The binder, an antibody Fv, covers the exposed side of a helix and some neighboring loop residues on a type II toxin-antitoxin system HicB family antitoxin from Mesorhizobium. This surface mixes acidic side chains with arginines and nonpolar patches.

Target: MAAERGSLICHGFRTAIDEEGMRATRYVPLINGHTGSWRVWFPDVPSFVAVGPTAADALRDAFGAVADRLDYCEAEDLPAPDPRTIDELLDDPEVKVHLSVGAKLVEM

Starting design: VH: QVQLQQSGAELVKPGASVKLSCKASGYRFRSYFMNWVRQRPEQGLEWIGWILPSLDITQYNEKFKGKATLTTDTSSSTAYMQLSRLTSEDSAVYFCARMINFSAFDYWGQGTLVTVSA VL: DIVMTQSPATLSVTPGDRVSLSCRASQSVSRRLHWYQQKSHESPRLLIKYASKLESGIPSRFSGSGSGSDFTLSINSVEPEDVGVYYCQNTYKSPSTFGAGTKLELK

Predicted structure:
């Protein structure tokens, strides 16, 4: 039960190397919204959406949730979700749907 | 080798404006938040605000709204902070600092001393 | 604004001492609490992120603990080069705030 729930939250075995030659620990978020109503989520970190009145607030809450998720995975000795690069995400059909309706990938 | 190189010391009169720079190297400038922090003599650290170059969005400490304006030039990997309507209370060392994912500030510039003197 | 209260203001130590520096937040900041060291005439250096995660390149004599509103930075055997001012920082809410610092000095 706990292991299956943890696997749903904490998924992935692979890592990507960014330009600095380091393990990619950065998840690329999608952001969509307008003044007063912003949403931020991560294609590679399922099961939550941060909402805030400004883009900055929604981004902060989203990355806070990721940090909590990674702490949980570490405490339970479970693998963290594998982050994909922005180029890999641009090829994902579900990401393309979000982009077509005005969402943006945040280069990170 | 991540480096943040800040512009040189400024000596200015009350009422003036200054524009401080922070040139980044050794990483993807567009992909990281750049923070600015003030340290007044014999005092601690005060967060001013951040800018995310990839979306050109900012967040300011309310205390510094109207005082500080954050911008970037991505072609030169340089962050800027303009301080306006300076008073003696603005005399301080100003730091730029990199942040990933709203975590800690992992790299800091060397600081720029601004002295406001009548 | 979240107020970060650090104590003591100054701590005088002998090399080899085990020391603990306190940081208390006026409300919970979860684990979004970070520690910095600033030596004289230098910029701050990140030591600990997320309350307890040692930054790469920082000596293992440094450690952090706590969550919520009560946090501790520990140095298990102080060395002369550890002299400086130590700041805690919350990144839980805007504005991010720092404590007033604890000055670590040698006797």
């Amino acid at each position: 039960m706990a292991a299956e729930r943890g696997s749903l939250i904490c998924h992935g075995f692979r890592t990507a190397i960014d330009e600095e030659g380091m393990r990619a620990t950065r998840y690329v978020p999608l952001i969509n919204g307008h003044t007063g109503s912003w949403r931020v989520w991560f294609p590679d970190v399922p099961s939550f959406v941060a909402v805030g009145p400004t883009a900055a607030d929604a981004l902060r809450d989203a990355f806070g949730a990721v940090a909590d998720r990674l702490d949980y995975c570490e405490a339970e000795d479970l693998p963290a979700p594998d982050p994909r690069t922005i180029d890999e995400l641009l090829d994902d059909p579900e990401v393309k749907v979000h982009l077509s309706v005005g969402a943006k990938l945040v280069e990170m | 080798q991540v480096q943040l190189q800040q512009s040189g010391a400024e000596l200015v009169k009350p009422g003036a404006s200054v524009k401080l720079s922070c040139k980044a190297s050794g990483y993807r400038f567009r992909s990281y938040f750049m923070n600015w922090v003030r340290q007044r003599p014999e005092q601690g650290l005060e967060w001013i605000g951040w800018i995310l170059p990839s979306l050109d969005i900012t967040q300011y400490n309310e205390k510094f709204k109207g005082k500080a304006t954050l911008t970037t030039d991505t072609s030169s990997s340089t962050a800027y902070m303009q301080l306006s309507r300076l008073t003696s209370e603005d005399s301080a060392v100003y730091f730029c600092a990199r942040m990933i994912n709203f975590s800690a500030f992992d790299y800091w510039g060397q600081g720029t001393l601004v002295t406001v003197s009548a | 604004d979240i107020v970060m209260t650090q104590s003591p203001a100054t701590l005088s130590v002998t090399p080899g001492d085990r020391v603990s520096l306190s940081c208390r937040a006026s409300q919970s900041v979860s684990r979004r609490l970070h520690w910095y060291q600033q030596k004289s005439h230098e910029s701050p250096r990140l030591l600990i992120k997320y309350a307890s995660k040692l930054e790469s390149g920082i000596p293992s004599r440094f450690s952090g603990s706590g969550s919520g509103s009560d946090f501790t930075l520990s140095i298990n055997s102080v060395e002369p080069e550890d002299v400086g001012v130590y700041y805690c920082q919350n990144t839980y809410k805007s504005p991010s705030t720092f404590g007033a610092g604890t000055k670590l000095e040698l006797k």

The structures and the effect of every change are inferred from computed models of the interface, not measured. H: and L: mark the binder's heavy and light chains, each numbered sequentially, and residues without a prefix belong to the target.

## Step 1: Light CDRs 2 and 3

L:K53 forms salt bridges with D71 and E74, while L:S94 grazes R60. What do L:K53R and L:S94N do together?

The calculation is indifferent, so the starting design remains the running best. The arginine pairs only with D71, the asparagine still grazes R60, and H:R30 stops packing against E107. Preserving charge and polarity probably limits the effect.

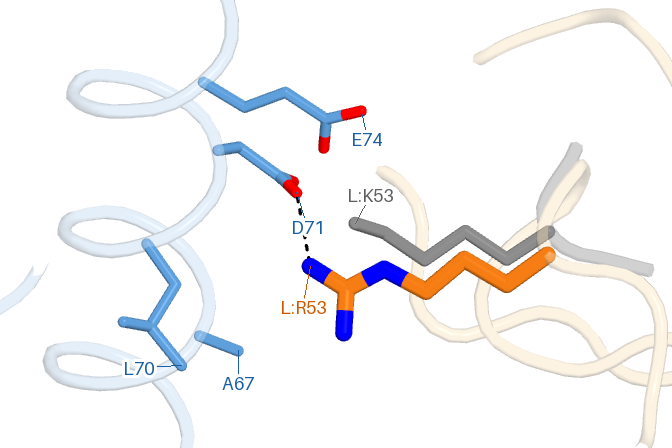
L:K53R is shown near D71 and E74, with the old side chain gray, the new one orange and target residues blue. The close-ups each come from a single predicted structure, whose polar contacts are dashed; a bond that most other predictions lack is treated as absent in the text.

## Step 2: Heavy CDR 2

H:L55 rests against V106. How does the shorter side chain of H:L55V fare?

It is favored by the calculation and enters the running best. Valine keeps the V106 contact, and H:I57 now packs against A56, perhaps because the loop can settle closer.

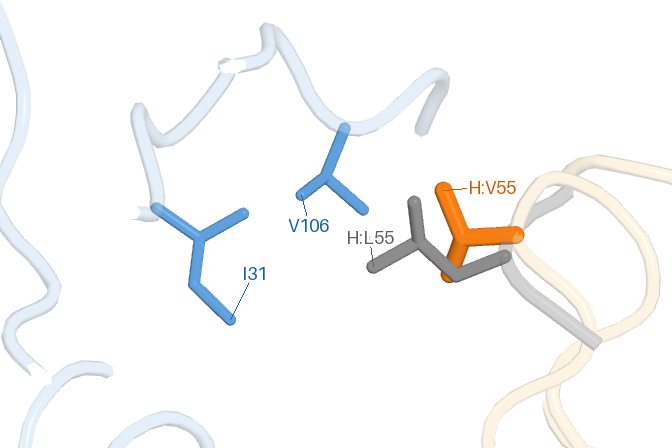
H:L55V is shown beside I31 and V106.

## Step 3: Both chains

H:R30 pairs with E107, H:L52 brushes V106 and M108, and H:F102 lies against L59, R60 and F63. L:R32 hydrogen-bonds to the G64 backbone and pairs with D68. What follows from H:R30N, H:L52I, H:F102N and L:R32V?

The set is strongly disfavored and is dropped. The binder cannot be placed reliably, so its contacts are unknown. Losing aromatic packing and salt bridges is a plausible cause, but no single replacement can be blamed.

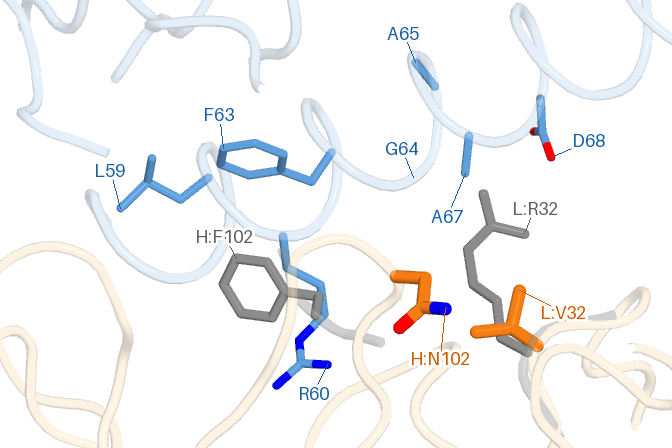
H:F102N and L:R32V are overlaid on the earlier pose near L59, R60, F63, G64 and D68.

## Step 4: Tyrosines out and in

H:Y32 packs against and hydrogen-bonds to R26, and H:V55 meets V106. L:Y50 and L:S94 only skim A67 and R60, respectively. What about H:Y32V, H:V55L, L:Y50R and L:S94Y?

These are expected to hurt badly and are not kept. No dependable binding position emerges. Lost support for R26 or added bulk near R60 could contribute.

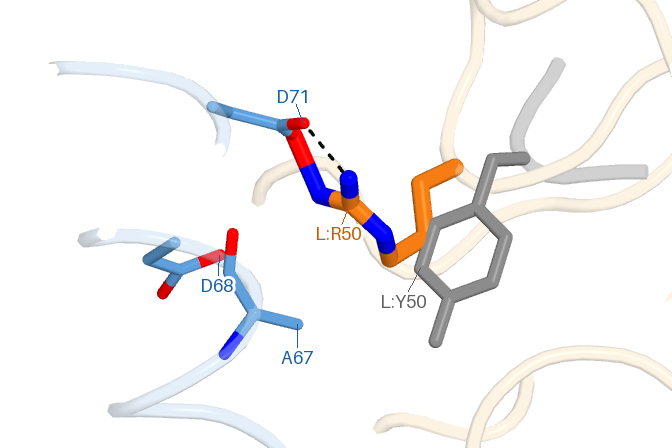
L:Y50R is shown near A67, D68 and D71.

## Step 5: Isoleucine to threonine

H:I57 sits against A55, A56 and L59 at the start of the helix. Does H:I57T matter?

The calculation disfavors it heavily, and isoleucine stays. The model no longer settles on a placement, which suggests that this nonpolar patch is poorly served by a smaller side chain bearing a hydroxyl.

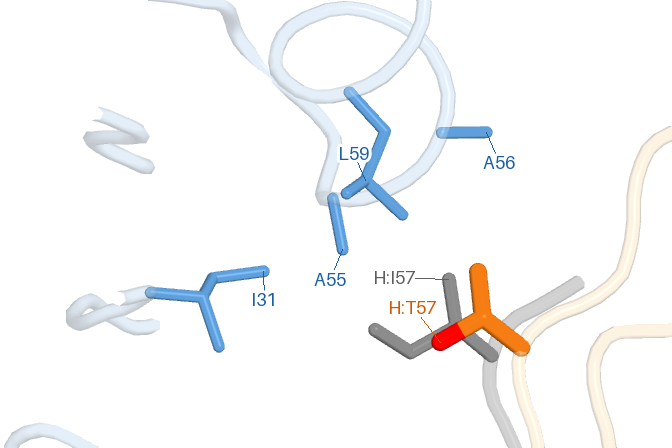
H:I57T is shown with I31, A55, A56 and L59.

## Step 6: Light-chain charges

L:R32 engages G64 and D68, while L:S96 has no lasting target contact. What is the effect of L:R32K with L:S96D?

The pair is expected neither to help nor to hurt, leaving the running best unchanged. Aspartate gains a salt bridge to R60. Lysine keeps the G64 packing and D68 bridge but lacks the backbone hydrogen bond, and H:Y32 loses its bond to R26. Gains and losses may cancel.

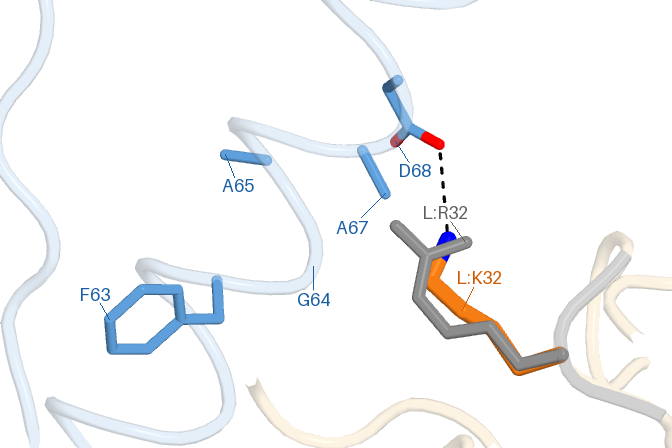
L:R32K is shown beside G64 and D68.

## Step 7: Near E107, F63 and R60

H:S54 hydrogen-bonds to the E107 backbone, H:N101 lies against F63, and L:Y92 and L:S94 just reach R60. How do H:S54G, H:N101F, L:Y92H and L:S94T fare?

Sharply disfavored by the calculation, they are set aside. With no trustworthy complex to inspect, the missing serine hydroxyl and crowding at F63 remain only possible explanations.

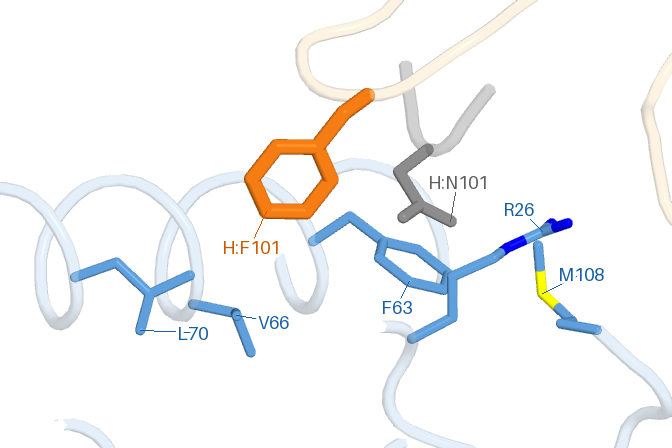
H:N101F is overlaid on the earlier pose near R26, F63 and M108.

## Step 8: Around R60

H:Q59 contacts A56 and hydrogen-bonds to D57 and R60, while L:T91, L:Y92 and L:K93 lightly touch R60. What happens with H:Q59H, L:T91F, L:Y92Q and L:K93Y?

The combination is expected to hurt greatly, so the running best stands. The binder's position becomes uncertain. Histidine may fail to reproduce the glutamine's bonds, or the new rings may crowd R60.

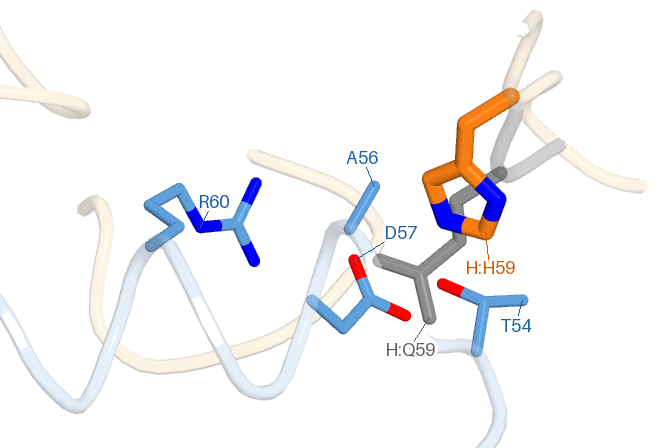
H:Q59H is shown with A56, D57 and R60.

## Step 9: Leucines and a familiar pair

H:F33 packs against M108 and H:I100 against R26. L:R32 still engages G64 and D68, and L:S96 has no steady partner. What if H:F33L and H:I100L accompany L:R32K and L:S96D?

The calculation favors this design, and all four replacements join the running best. H:L100 stays against R26. H:L33 only brushes M108, but H:L52 and H:F102 now pack there, and H:S31 trades its M108 contact for a hydrogen bond to E107. The contact changes of step 6 recur. Since the light-chain pair alone was neutral, the gain seems to need one or both leucines, perhaps through repacking around M108.

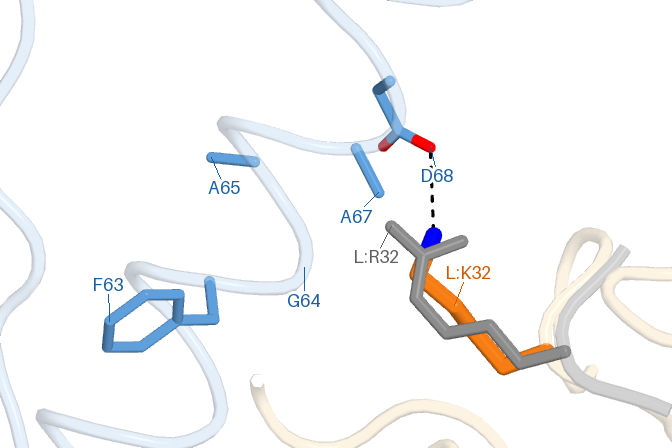
L:R32K is shown with F63, G64 and D68.

## Step 10: Heavy CDR 1

H:R28 lies along E107 and forms a salt bridge with it. What does H:R28T change?

The prediction hardly moves, and the arginine is retained. Threonine scarcely reaches E107, while H:Y32 regains its hydrogen bond to R26. With H:R30 also near E107, this bridge may be dispensable.

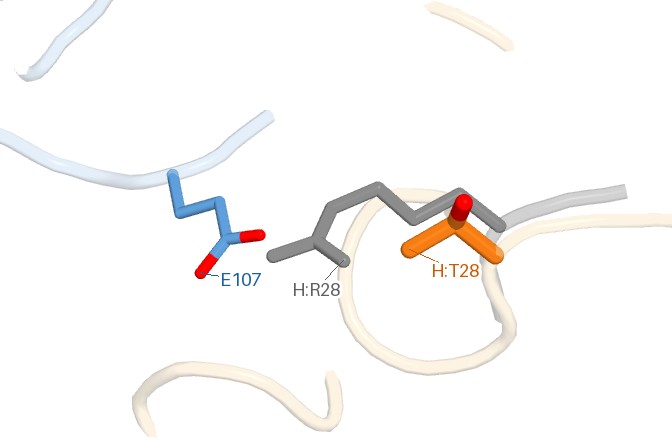
H:R28T is shown beside E107.

## Step 11: Threonine to isoleucine

L:T91 hydrogen-bonds to R60 through its backbone. How does L:T91I fare?

It is neither favored nor disfavored, so threonine stays. Isoleucine makes the same bond, probably because a backbone interaction depends little on the side chain as long as that fits.

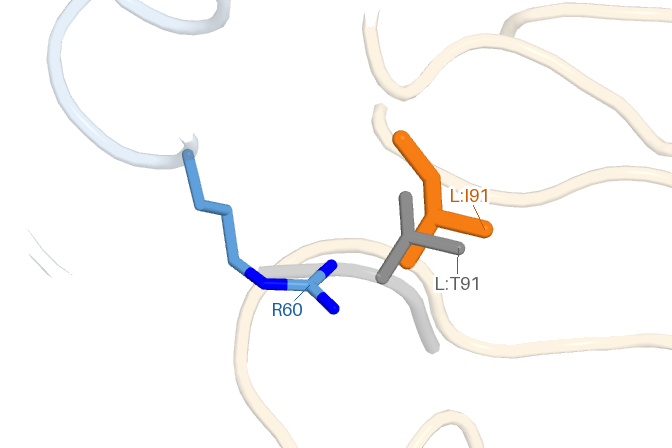
L:T91I is shown beside R60.

## Step 12: Aspartate to tryptophan

L:D96 forms a salt bridge with R60. What does L:D96W do?

It is expected to hurt severely and is discarded. Tryptophan makes only glancing contact with R60, and both H:Q59 and L:T91 lose their hydrogen bonds to that arginine. Serine was tolerated here without a bridge, so disruption by the bulky ring probably matters beyond the lost charge.

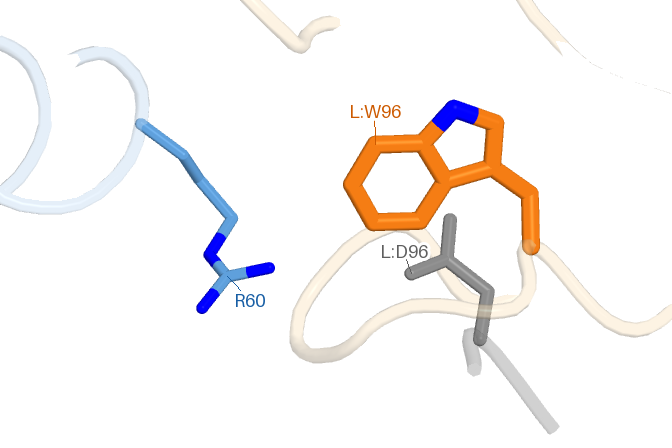
L:D96W is shown beside R60.

## Step 13: Serine to phenylalanine

L:S94 sits at the fringe of R60. What comes of L:S94F?

The calculation strongly disfavors it, and serine remains. No reliable placement is found, and the serine's slight contact does not explain why. Asparagine was tolerated in step 1, so there may simply be too little room for a ring.

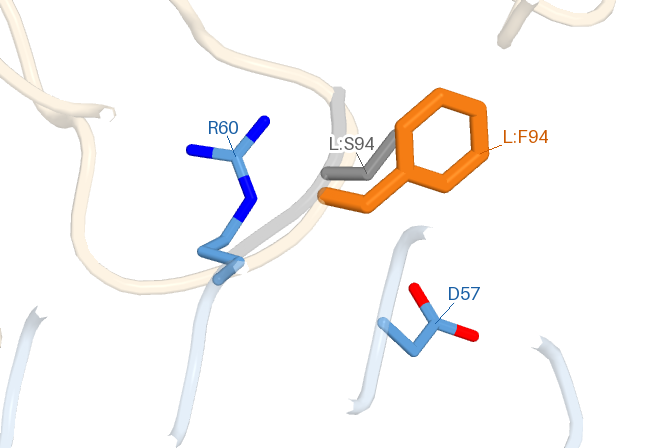
L:S94F is overlaid on the earlier pose near D57 and R60.

## Step 14: Heavy CDR 3 and light CDR 1

H:A104 has no persistent target contact, and L:S30 just reaches D68. What do H:A104G and L:S30R bring?

Together they are expected to help, and both pass into the running best. The arginine forms a salt bridge with D68, while glycine has no steady partner. Elsewhere, L:K93 pairs with D61, and H:L33 packs against M108 as H:F102 leaves it. Better charge matching with the acidic helix is a likely reason, although the glycine may contribute through loop shape.

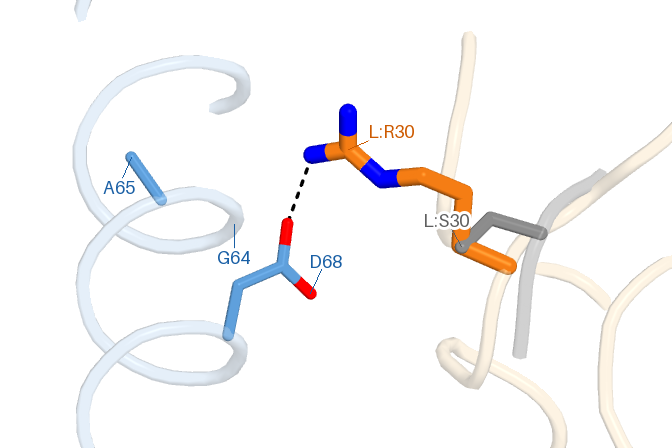
L:S30R is shown near G64, A65 and D68.

## Step 15: Beside A67 and D68

L:R30 pairs with D68, and L:Y50 covers A67. How does the design respond to L:R30Y and L:Y50E?

This pair is disfavored and left behind. Neither new side chain holds a target contact, and L:K32 loses its hold on G64 and D68. Removing a positive charge while adding a negative one probably suits this acidic stretch poorly.

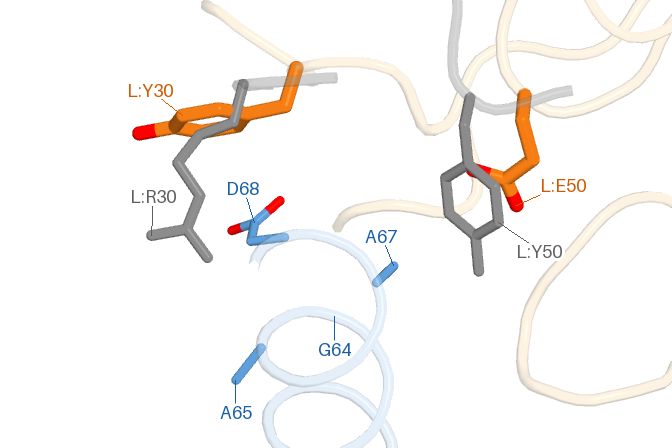
L:R30Y and L:Y50E are shown near G64, A67 and D68.

## Step 16: Charged positions and a tyrosine

H:R30 pairs with E107, L:K32 engages G64 and D68, L:Y50 covers A67, and L:D96 pairs with R60. What results from H:R30L, L:K32R, L:Y50L and L:D96G?

They are expected to hurt, and the running best holds. H:L30 merely skims E107 and M108, L:R32 keeps G64 but not the D68 bridge, and L:L50 and L:G96 make no stable contact. The L:K93 bridge to D61 also goes, the backbone bond to R60 shifts from L:T91 to L:Y92, and H:I57 gains contact with A55. The lost salt bridges plausibly outweigh that gain.

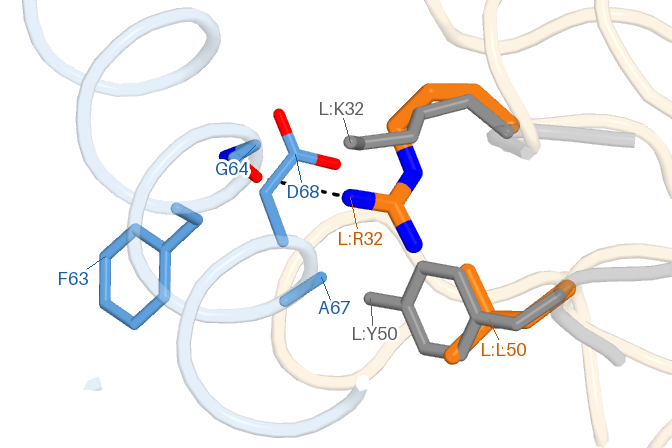
L:K32R and L:Y50L are shown near G64, A67 and D68.

## What this target wants

The overall best is the design from step 14, carrying H:F33L, H:L55V, H:I100L, H:A104G, L:S30R, L:R32K and L:S96D. The calculation favors it greatly over the start and models its interface with confidence.

Final design: VH: QVQLQQSGAELVKPGASVKLSCKASGYRFRSYLMNWVRQRPEQGLEWIGWILPSVDITQYNEKFKGKATLTTDTSSSTAYMQLSRLTSEDSAVYFCARMLNFSGFDYWGQGTLVTVSA VL: DIVMTQSPATLSVTPGDRVSLSCRASQSVRRKLHWYQQKSHESPRLLIKYASKLESGIPSRFSGSGSGSDFTLSINSVEPEDVGVYYCQNTYKSPDTFGAGTKLELK

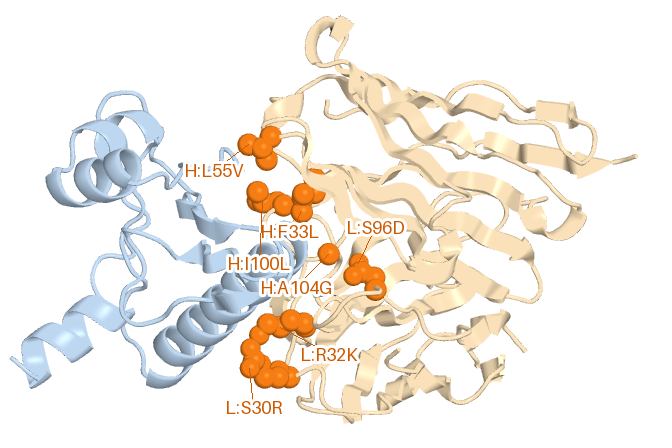
The final complex is shown with the target pale blue, the binder pale orange and the changed side chains as orange spheres.

The predictions favor nonpolar heavy-chain contacts: H:I57 on A56, a compact H:V55 on V106, H:L33 and H:L52 on M108, and H:F102 against L59, R60 and F63. H:Y32 and H:L100 flank R26, while H:S31, H:S54 and nearby arginines meet E107, though H:R28 appears replaceable.

Along the acidic helix, they favor positive light-chain residues: L:K93 at D61, L:R30 and L:K32 at D68, L:R31 at D71, and L:K53 at D71 and E74, with L:Y50 covering A67. R60 is instead suited by hydrogen-bond acceptors, supplied by H:Q59, the L:T91 backbone and the acidic L:D96.

The clearest things to avoid, each tested alone, are a polar threonine in place of H:I57 and large aromatic rings in place of L:S94 or L:D96. Combined replacements also argue, less specifically, against stripping away several salt bridges or making the binder more negative beside D68.